Mutating a minibinder against an Actinomycetes flavodoxin-like protein

The binder covered a surface made of several loops and the edges of neighbouring helices on a flavodoxin-like domain-containing protein from Actinomycetes. Exposed hydrophobic side chains lay there among arginines and lysines. The binder was a helical design of 75 residues.

Target sequence: MRTVIVYESMFGNTEHVARAVAAGFESAGSVTAVLDVAAAGPGVLADCDVLVVGGPTHGFSMSRRSTRDSAVQQGAAPAHAPTGLREWLDGLDAAGKPHVAAAVFDTRIDKVRHLPGSAARRAVKRLRRRGLVMLDHPTSFYVTDLKGPLADGETERAHAWGRRLAEMAGATPSGVTS

Starting binder: SEERERLVRKTKEALRRAKETGNYEVFYKPMEELIEETDDSEEDYKTRLYLMIEFLTAMGIDVSEYKEELRGVLE

Structure prediction before any mutation:
Amino acid sequence: MRTVIVYESMFGNTEHVARAVAAGFESAGSVTAVLDVAAAGPGVLADCDVLVVGGPTHGFSMSRRSTRDSAVQQGAAPAHAPTGLREWLDGLDAAGKPHVAAAVFDTRIDKVRHLPGSAARRAVKRLRRRGLVMLDHPTSFYVTDLKGPLADGETERAHAWGRRLAEMAGATPSGVTS
Amino acid sequence: SEERERLVRKTKEALRRAKETGNYEVFYKPMEELIEETDDSEEDYKTRLYLMIEFLTAMGIDVSEYKEELRGVLE
């Protein structure tokens, strides 16, 4: 099983979650790649069985150029400002990839965990419009403050989620041309 | 658009009622609908952020980080 995880991260927290999810996939025997949105080229779905995407929640949705510029003013690297998960998903071509299963996560500030607005929920809609089938509900991982760190137990929860996703994807094989 | 402006008015009304009654759950569905309808608009992002800051303030949640984000968008 080949898994690609594509993430946006401004302060490192979403990257930390992405790598924990990847470790979960690897613990279940997946060959897994972890790519920043800036490095995830148009060919990422070639030989891909599972696509996982993740990003921070900014202003209750996926980030925008304006919110990434604001994050740069607060210490994030300027290289992250031009492209986020929104832009990457808008350019994603999933035509001819009916067997790629997908999953989505985001990071959110814990104190607002019960409120509307989730980058993962917005990302799911974009993936569904491209015909991808979701393995699980969009899943949030919580940070204690804007810049982090992750709340206690979230690394372990991300790893467990990645392992569960790998088991779900492995349990429902395509029967094409066998 | 007229649908966007209708959702803004509906969400503002829901926020006012939430503040008056203490029932903040009435804000959730209108706000989600507004986010969905306006998610592709930079101009509407400011409106959503302002509404959410007002809502969080009414709930007694610290909004310092969101106010910094709004300032950056306005400048």

All structures and outcomes here were computed, and none was confirmed by experiment. Each variant was built on the best design so far and compared with it. Target residues are labelled as such, and all others belong to the binder.

1. E32→A/D39→E/Y45→P/D62→E. E32 had formed salt bridges with target R121 and R122, and D39 with target R86 and R126. Y45 had rested on target G59, R64 and T67, and the D62 backbone had hydrogen-bonded to target K111. The variant was a poorer predicted binder, and the starting design was kept. No reliable pose emerged, so the cause was uncertain, although alanine removed a charge and proline may have distorted helix 3.

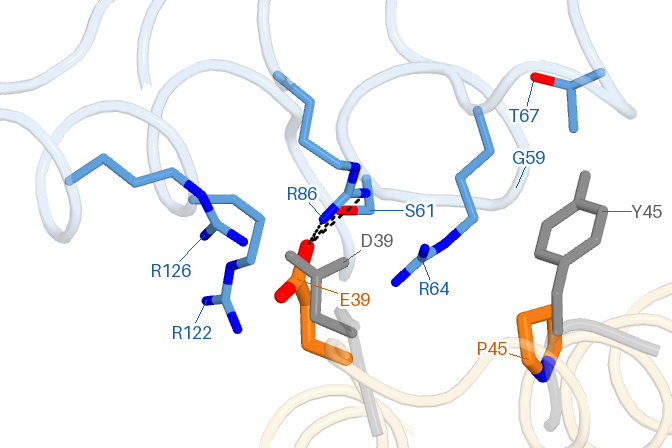
D39→E and Y45→P with target R64, T67, R86 and R126, showing old side chains in gray, new ones in orange and target residues in blue. The close-ups each come from a single predicted structure, whose polar contacts are dashed; the text follows the consensus of the predictions, so the two can differ.

2. Y24→S/E69→F. Y24 had made no lasting target contact, and E69, in helix 4, had leaned on target T67. Predicted binding was much stronger, and this became the best design so far. F69 nestled among target H58, T67, S70, A71 and L146, while S24 stayed out of contact. The binder shifted, bringing F27 onto target L115 and M31 onto target F60. An aromatic ring probably filled this partly nonpolar hollow better than a carboxylate, though neither mutation was tried alone.

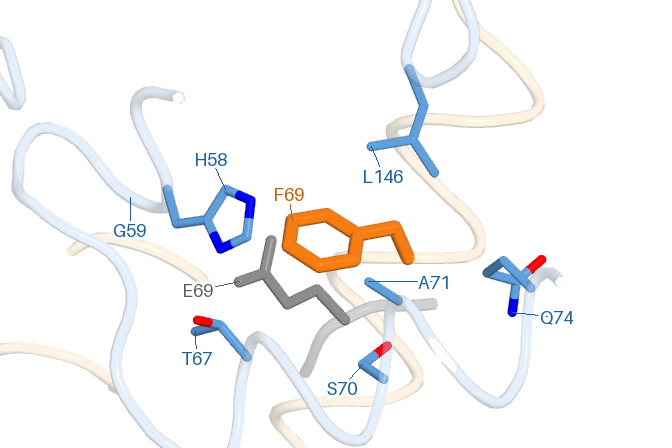
E69→F with target H58, T67, S70, A71 and L146.

3. I35→V/E65→R/Y66→V/E68→H. I35 had covered target F60 and P116, E65 had lain against target D145 and K147, Y66 against target I109 and L146, and E68 against target Q74. The set was predicted to diminish binding sharply and was dropped. In a shifted pose, V35 lost target P116, V66 lost target L146, and H68 only grazed target Q74. R65 gained a salt bridge to target D145, which apparently could not offset the reduced packing.

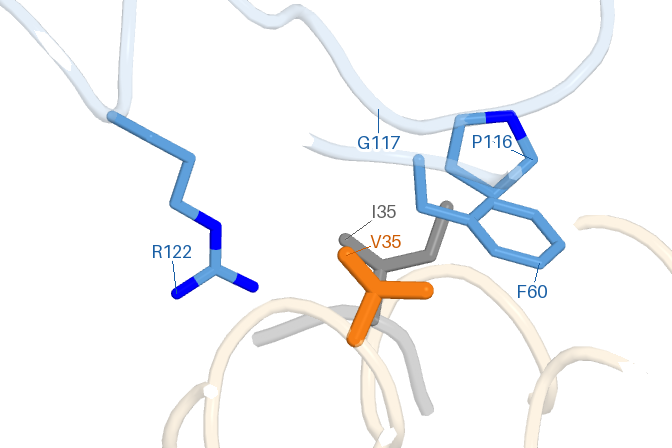
I35→V with target F60, P116 and R122.

4. Y28→F/E32→I/E42→S/S64→N. In helix 2, Y28 had sat on target H114 and L115, and E32 on target P116. E42 had brushed target R64, and the S64 backbone had bonded to target D145. This was a far poorer predicted binder and was set aside. F28 joined I32 on target P116, while S42 and N64 made no stable contact. The binder moved, and M31 and I35 left target F60, a loss of hydrophobic cover that may have outweighed new salt bridges from E33.

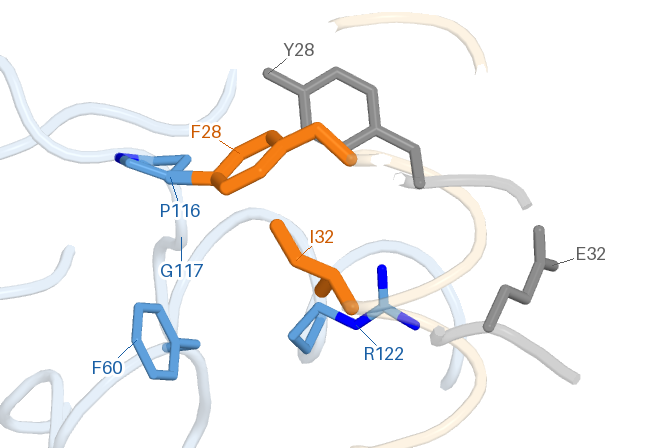
Y28→F and E32→I with target F60 and P116, the old binder superimposed on the new pose.

5. S41→Q/D62→W/E68→L/F69→Q. S41 had skimmed target R64, D62 had bonded to target K111, E68 had met target Q74, and F69 had filled the hollow by target H58. Predicted binding was much weaker, so nothing was carried forward. The pose changed, Q41 and W62 were out of contact, and L68 hardly reached target S70. Q69 touched target H58 and bonded to the backbone of target G59, but a flexible amide was probably a poor substitute for the ring's broad packing.

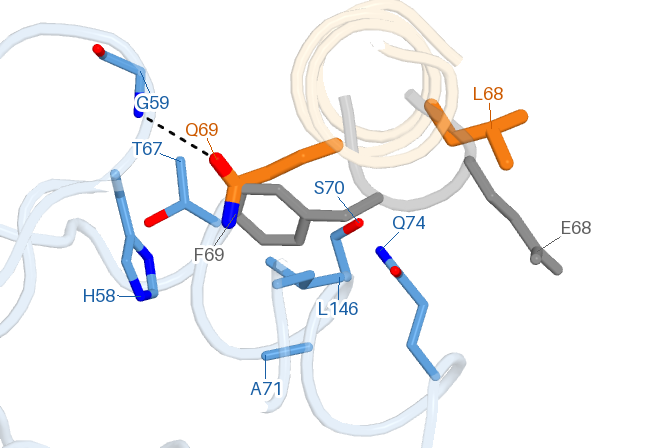
F69→Q and E68→L with target H58, G59, S70 and Q74.

6. E65→G/Y66→E. Both old residues had made backbone hydrogen bonds to target D145. E65 had also contacted target K147, and Y66 target I109 and L146. The pair was predicted to be harmful and was not kept. G65 barely reached target L146, and E66 exchanged hydrophobic packing for a salt bridge to target K111. An exposed ion pair may have been worth less than that packing, and glycine may have loosened helix 4.

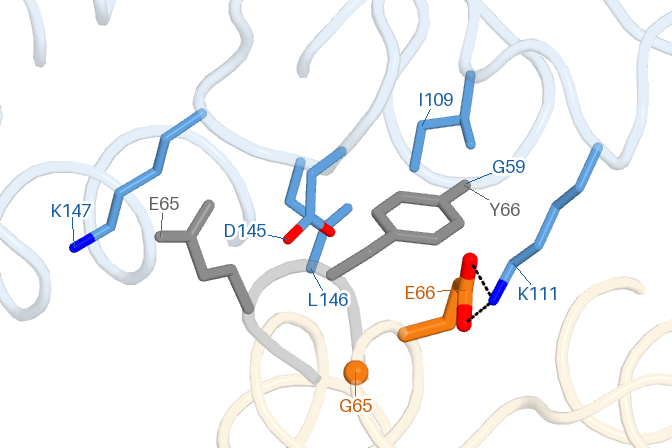
Y66→E and E65→G with target I109, K111, D145 and L146.

7. T38→R/D40→E/Y45→F/Y66→R. The T38 backbone had bonded to target R122, and D40 had paired with target R86. Y45 had bonded to the backbone of target M62, and Y66 had covered target I109 and L146. These mutations were predicted to diminish binding greatly and were discarded. R38 lost contact, E40 paired with target R64 instead, and F45 still packed but lacked the hydrogen bond. R66 kept target I109 but not L146. Any of these losses could have contributed.

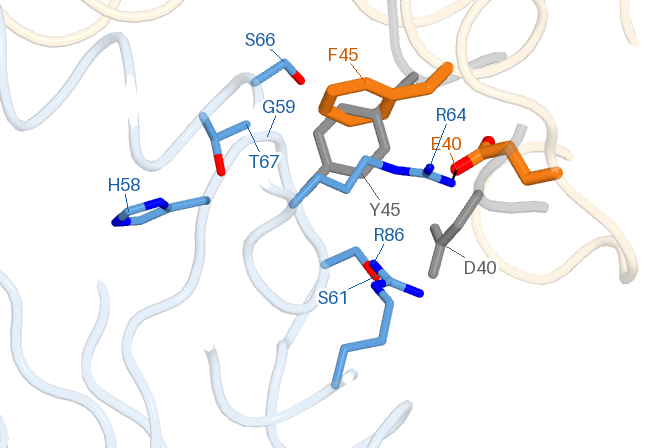
Y45→F and D40→E with target H58, R64, T67 and R86.

8. E3→K/Y28→I. E3, in helix 1, had had no steady partner on the target, while Y28 had lain on target H114 and L115. The variant was a poorer predicted binder, leaving the best design so far unchanged. K3 stayed off the interface and I28 touched the same residues as the tyrosine, so the contacts offered no clear explanation.

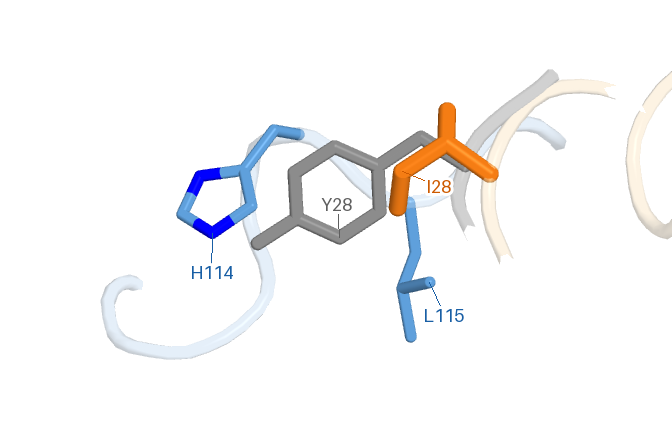
Y28→I with target H114 and L115.

9. T38→V/F55→M/V63→S/E68→P. T38 had bonded to target R122, F55 had pressed on target L115, V63 on target K111 and D145, and E68 on target Q74. The combination was predicted to be very harmful and was rejected. V38, M55 and S63 all lost their hold, although P68 still met target Q74. Reduced nonpolar contact and a proline within helix 4 were both plausible causes.

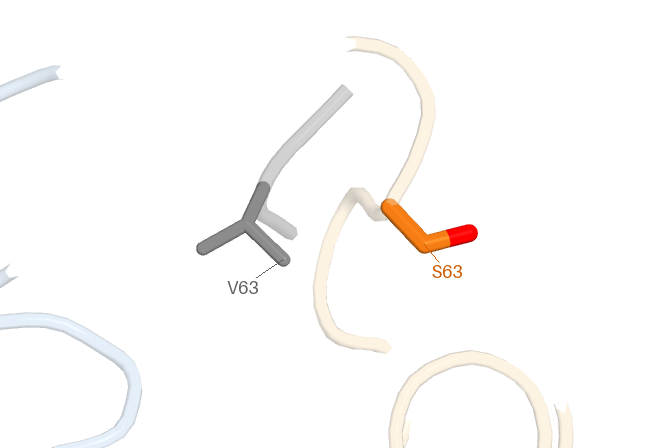
V63→S, with the old binder superimposed on the new pose and no target residue near enough to be drawn.

10. F27→M/D40→W. F27 had rested on target L115. D40, in the loop between helices 2 and 3, had bonded to target S61 and R64 and formed a salt bridge with target R86. Predicted binding was weaker, and the pair was dropped. M27 made no lasting contact, and W40 retained only the backbone bond to target R64. The ring's reach and the aspartate's charge may both have mattered.

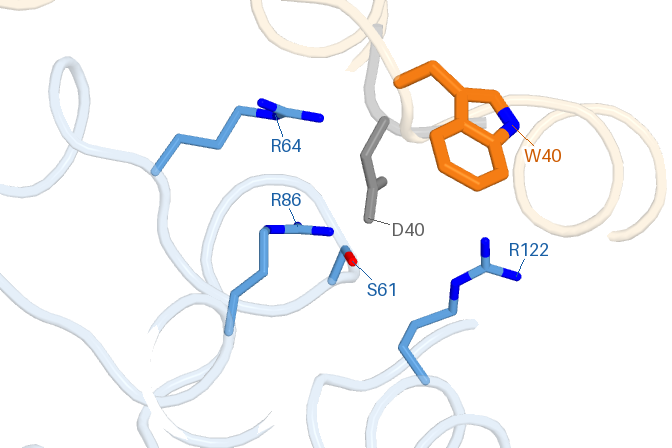
D40→W with target S61, R64 and R86.

11. F27→V/R48→L. F27 had touched target L115. R48, in helix 3, had lain on target F60 and bonded to the backbone of target G59, close to the like charge of target R122. The mutations were predicted to diminish binding and were not adopted. L48 stayed on target F60 without the hydrogen bond, while V27 and the unchanged Y28 both left target L115. Uncovering that leucine may have cost more than removing the repulsion gained.

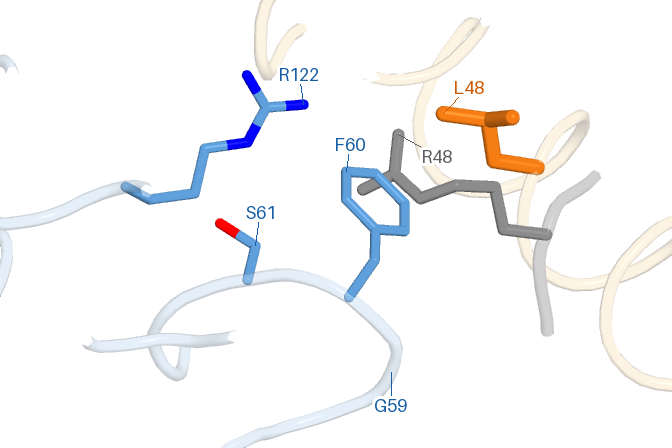
R48→L with target G59, F60 and R122.

12. F27→H/E36→L/M52→F/S64→Y. F27 had contacted target L115, and M52 both target F60 and L115. E36 had paired with target R121, and S64 had bonded to target D145. The result was a much poorer predicted binder and was discarded. It could not be placed on the target with confidence, so crowding by the rigid F52 ring or loss of the salt bridge remained conjecture.

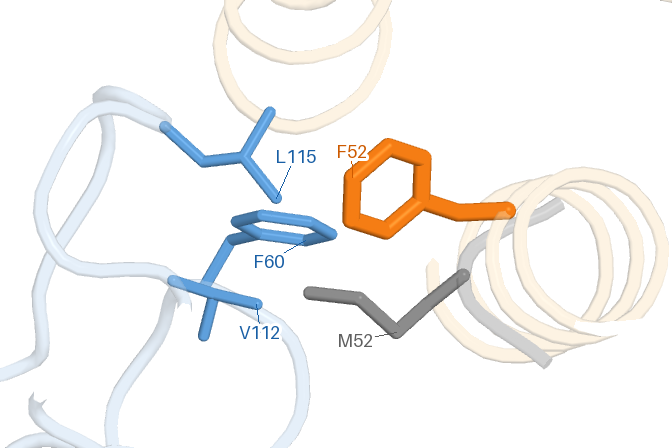
M52→F with target F60, V112 and L115, the variant superimposed on the earlier design's pose.

13. F27→Y/S41→R/E42→V/Y66→W. F27 had sat on target L115 and Y66 on target I109 and L146, while S41 and E42 had grazed target R64. Predicted binding was far weaker, and the best design so far stood. The model found no dependable pose. Larger rings may have fitted badly, and the loop end of helix 3 had become more positive beside a target arginine, but neither idea could be checked.

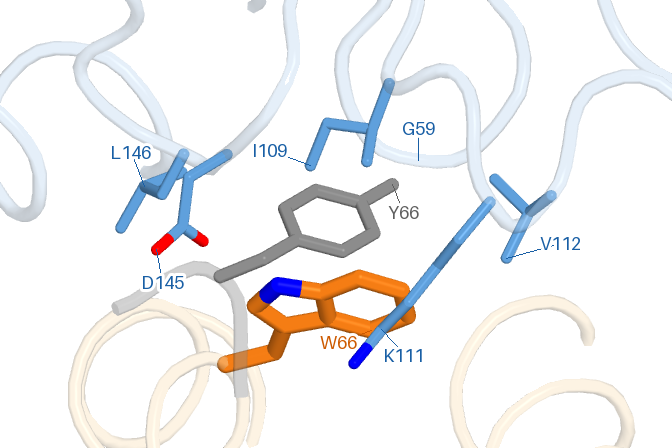
Y66→W with target I109, K111, D145 and L146.

14. M31→Y/E32→L/E36→V/L56→Y. M31 had lain on target F60 and E32 on target P116. E36 had paired with target R121, and L56 had skimmed target V112. The set was predicted to be strongly harmful and was left behind. L32 kept its contact and Y56 reached target V112 and L115, but Y31 only brushed target F60 and P116. V36 lost its salt bridge, as did the unchanged D40, so poorer charge pairing probably contributed.

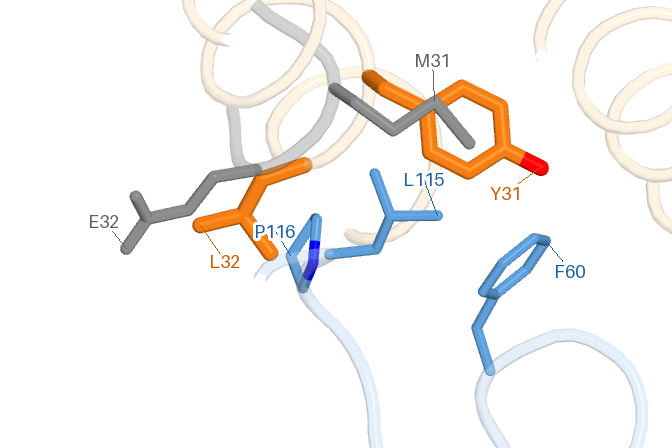
M31→Y and E32→L with target F60, L115 and P116.

15. E32→D/S41→T/I61→A/E68→R. E32 had touched target P116, S41 had grazed target R64, I61 had leaned on target K111, and E68 on target Q74. This variant was a far poorer predicted binder and was not retained. D32 added a salt bridge to target R121, and T41 and R68 kept the old contacts. A61 no longer reached target K111 and F27 slipped off target L115, suggesting that lost packing outweighed the new ion pair.

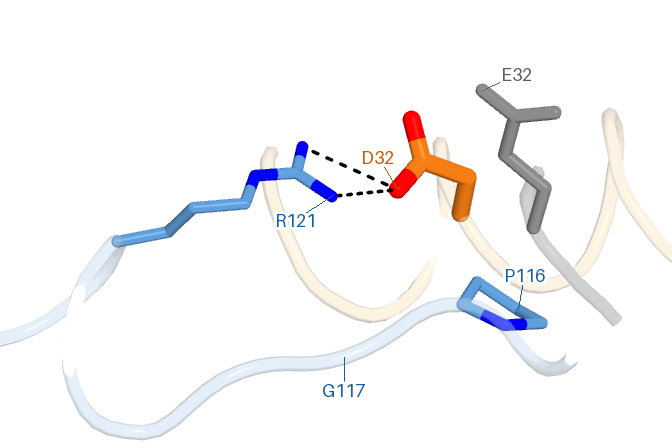
E32→D with target P116 and R121.

16. Y45→Q/E65→G/E68→K/F69→Q. Y45 had packed against target H58, R64 and T67, E65 against target D145 and K147, and E68 against target Q74. F69 had occupied the hollow between target H58 and L146. The mutations were predicted to diminish binding severely and were dropped. In a shifted pose, G65 made only faint contact, while Q45 bonded to target S66, K68 to target S70 and Q74, and Q69 to target T57. These hydrogen bonds apparently did not replace the aromatic packing.

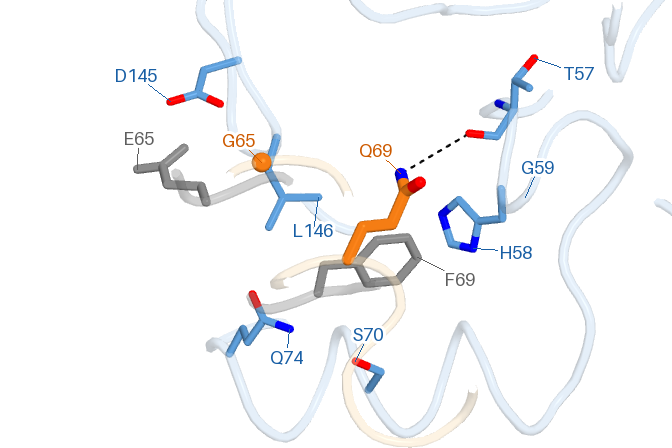
F69→Q and E65→G with target T57, H58, S70, D145 and L146.

17. M31→I/S41→T/R48→Q/L51→F. M31 and R48 had both lain on target F60, with R48 also bonded to target G59 and near target R122. S41 had brushed target R64, and L51 had made no steady contact. The set was predicted to boost binding and became the best design so far. I31 spanned target F60 and P116, and Q48 stayed on target F60, losing both the hydrogen bond and the like-charge repulsion. T41 and F51 added no contacts. Wider packing and charge relief may have helped, but no mutation was isolated, and the earlier variant with a neutral L48 had fared worse.

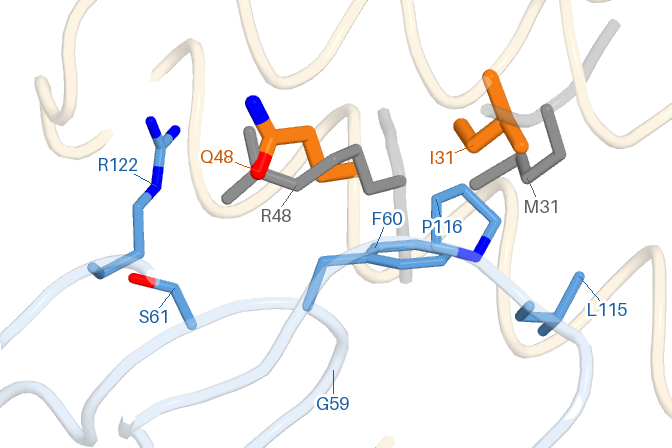
R48→Q and M31→I with target G59, F60, P116 and R122.

Variant 17 was the best design overall and a much better predicted binder than the start, with a confidently modelled interface. It carried Y24→S/M31→I/S41→T/R48→Q/L51→F/E69→F.

Final binder: SEERERLVRKTKEALRRAKETGNSEVFYKPIEELIEETDDTEEDYKTQLYFMIEFLTAMGIDVSEYKEFLRGVLE

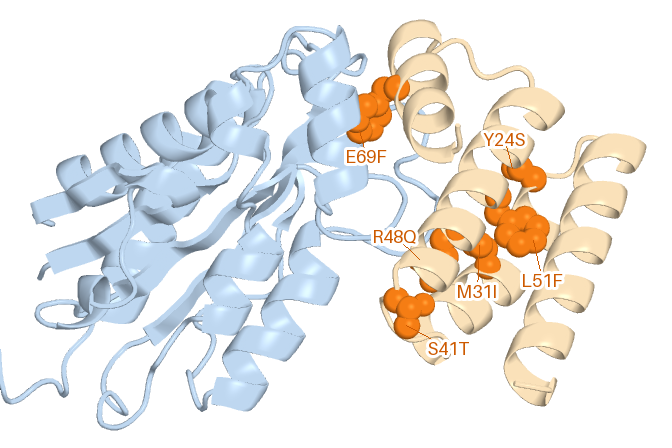
The final complex, with the target in pale blue, the binder in pale orange and side chains that differ from the start as orange spheres.

The predictions favored broad hydrophobic cover of this target, with the caveat that every variant combined mutations. F27, Y28, I31, I35, M52 and F55 covered the patch formed by target F60, L115 and P116. F69 filled the hollow between target H58, A71 and L146, Y66 lay on target I109 and L146, and I61 and V63 packed against target K111. Y45 supplied both a ring and hydrogen bonding near target M62, R64 and T67. Around the edge, the predictions favored acidic E36, D40 and E42 facing target K125, R86 and R64, with a neutral Q48 beside target F60. They disfavored variants that traded aromatic packing for polar contacts, shortened the nonpolar side chains at 35, 61 and 63, removed the acids at 36 or 40, or put proline or glycine into interface helices.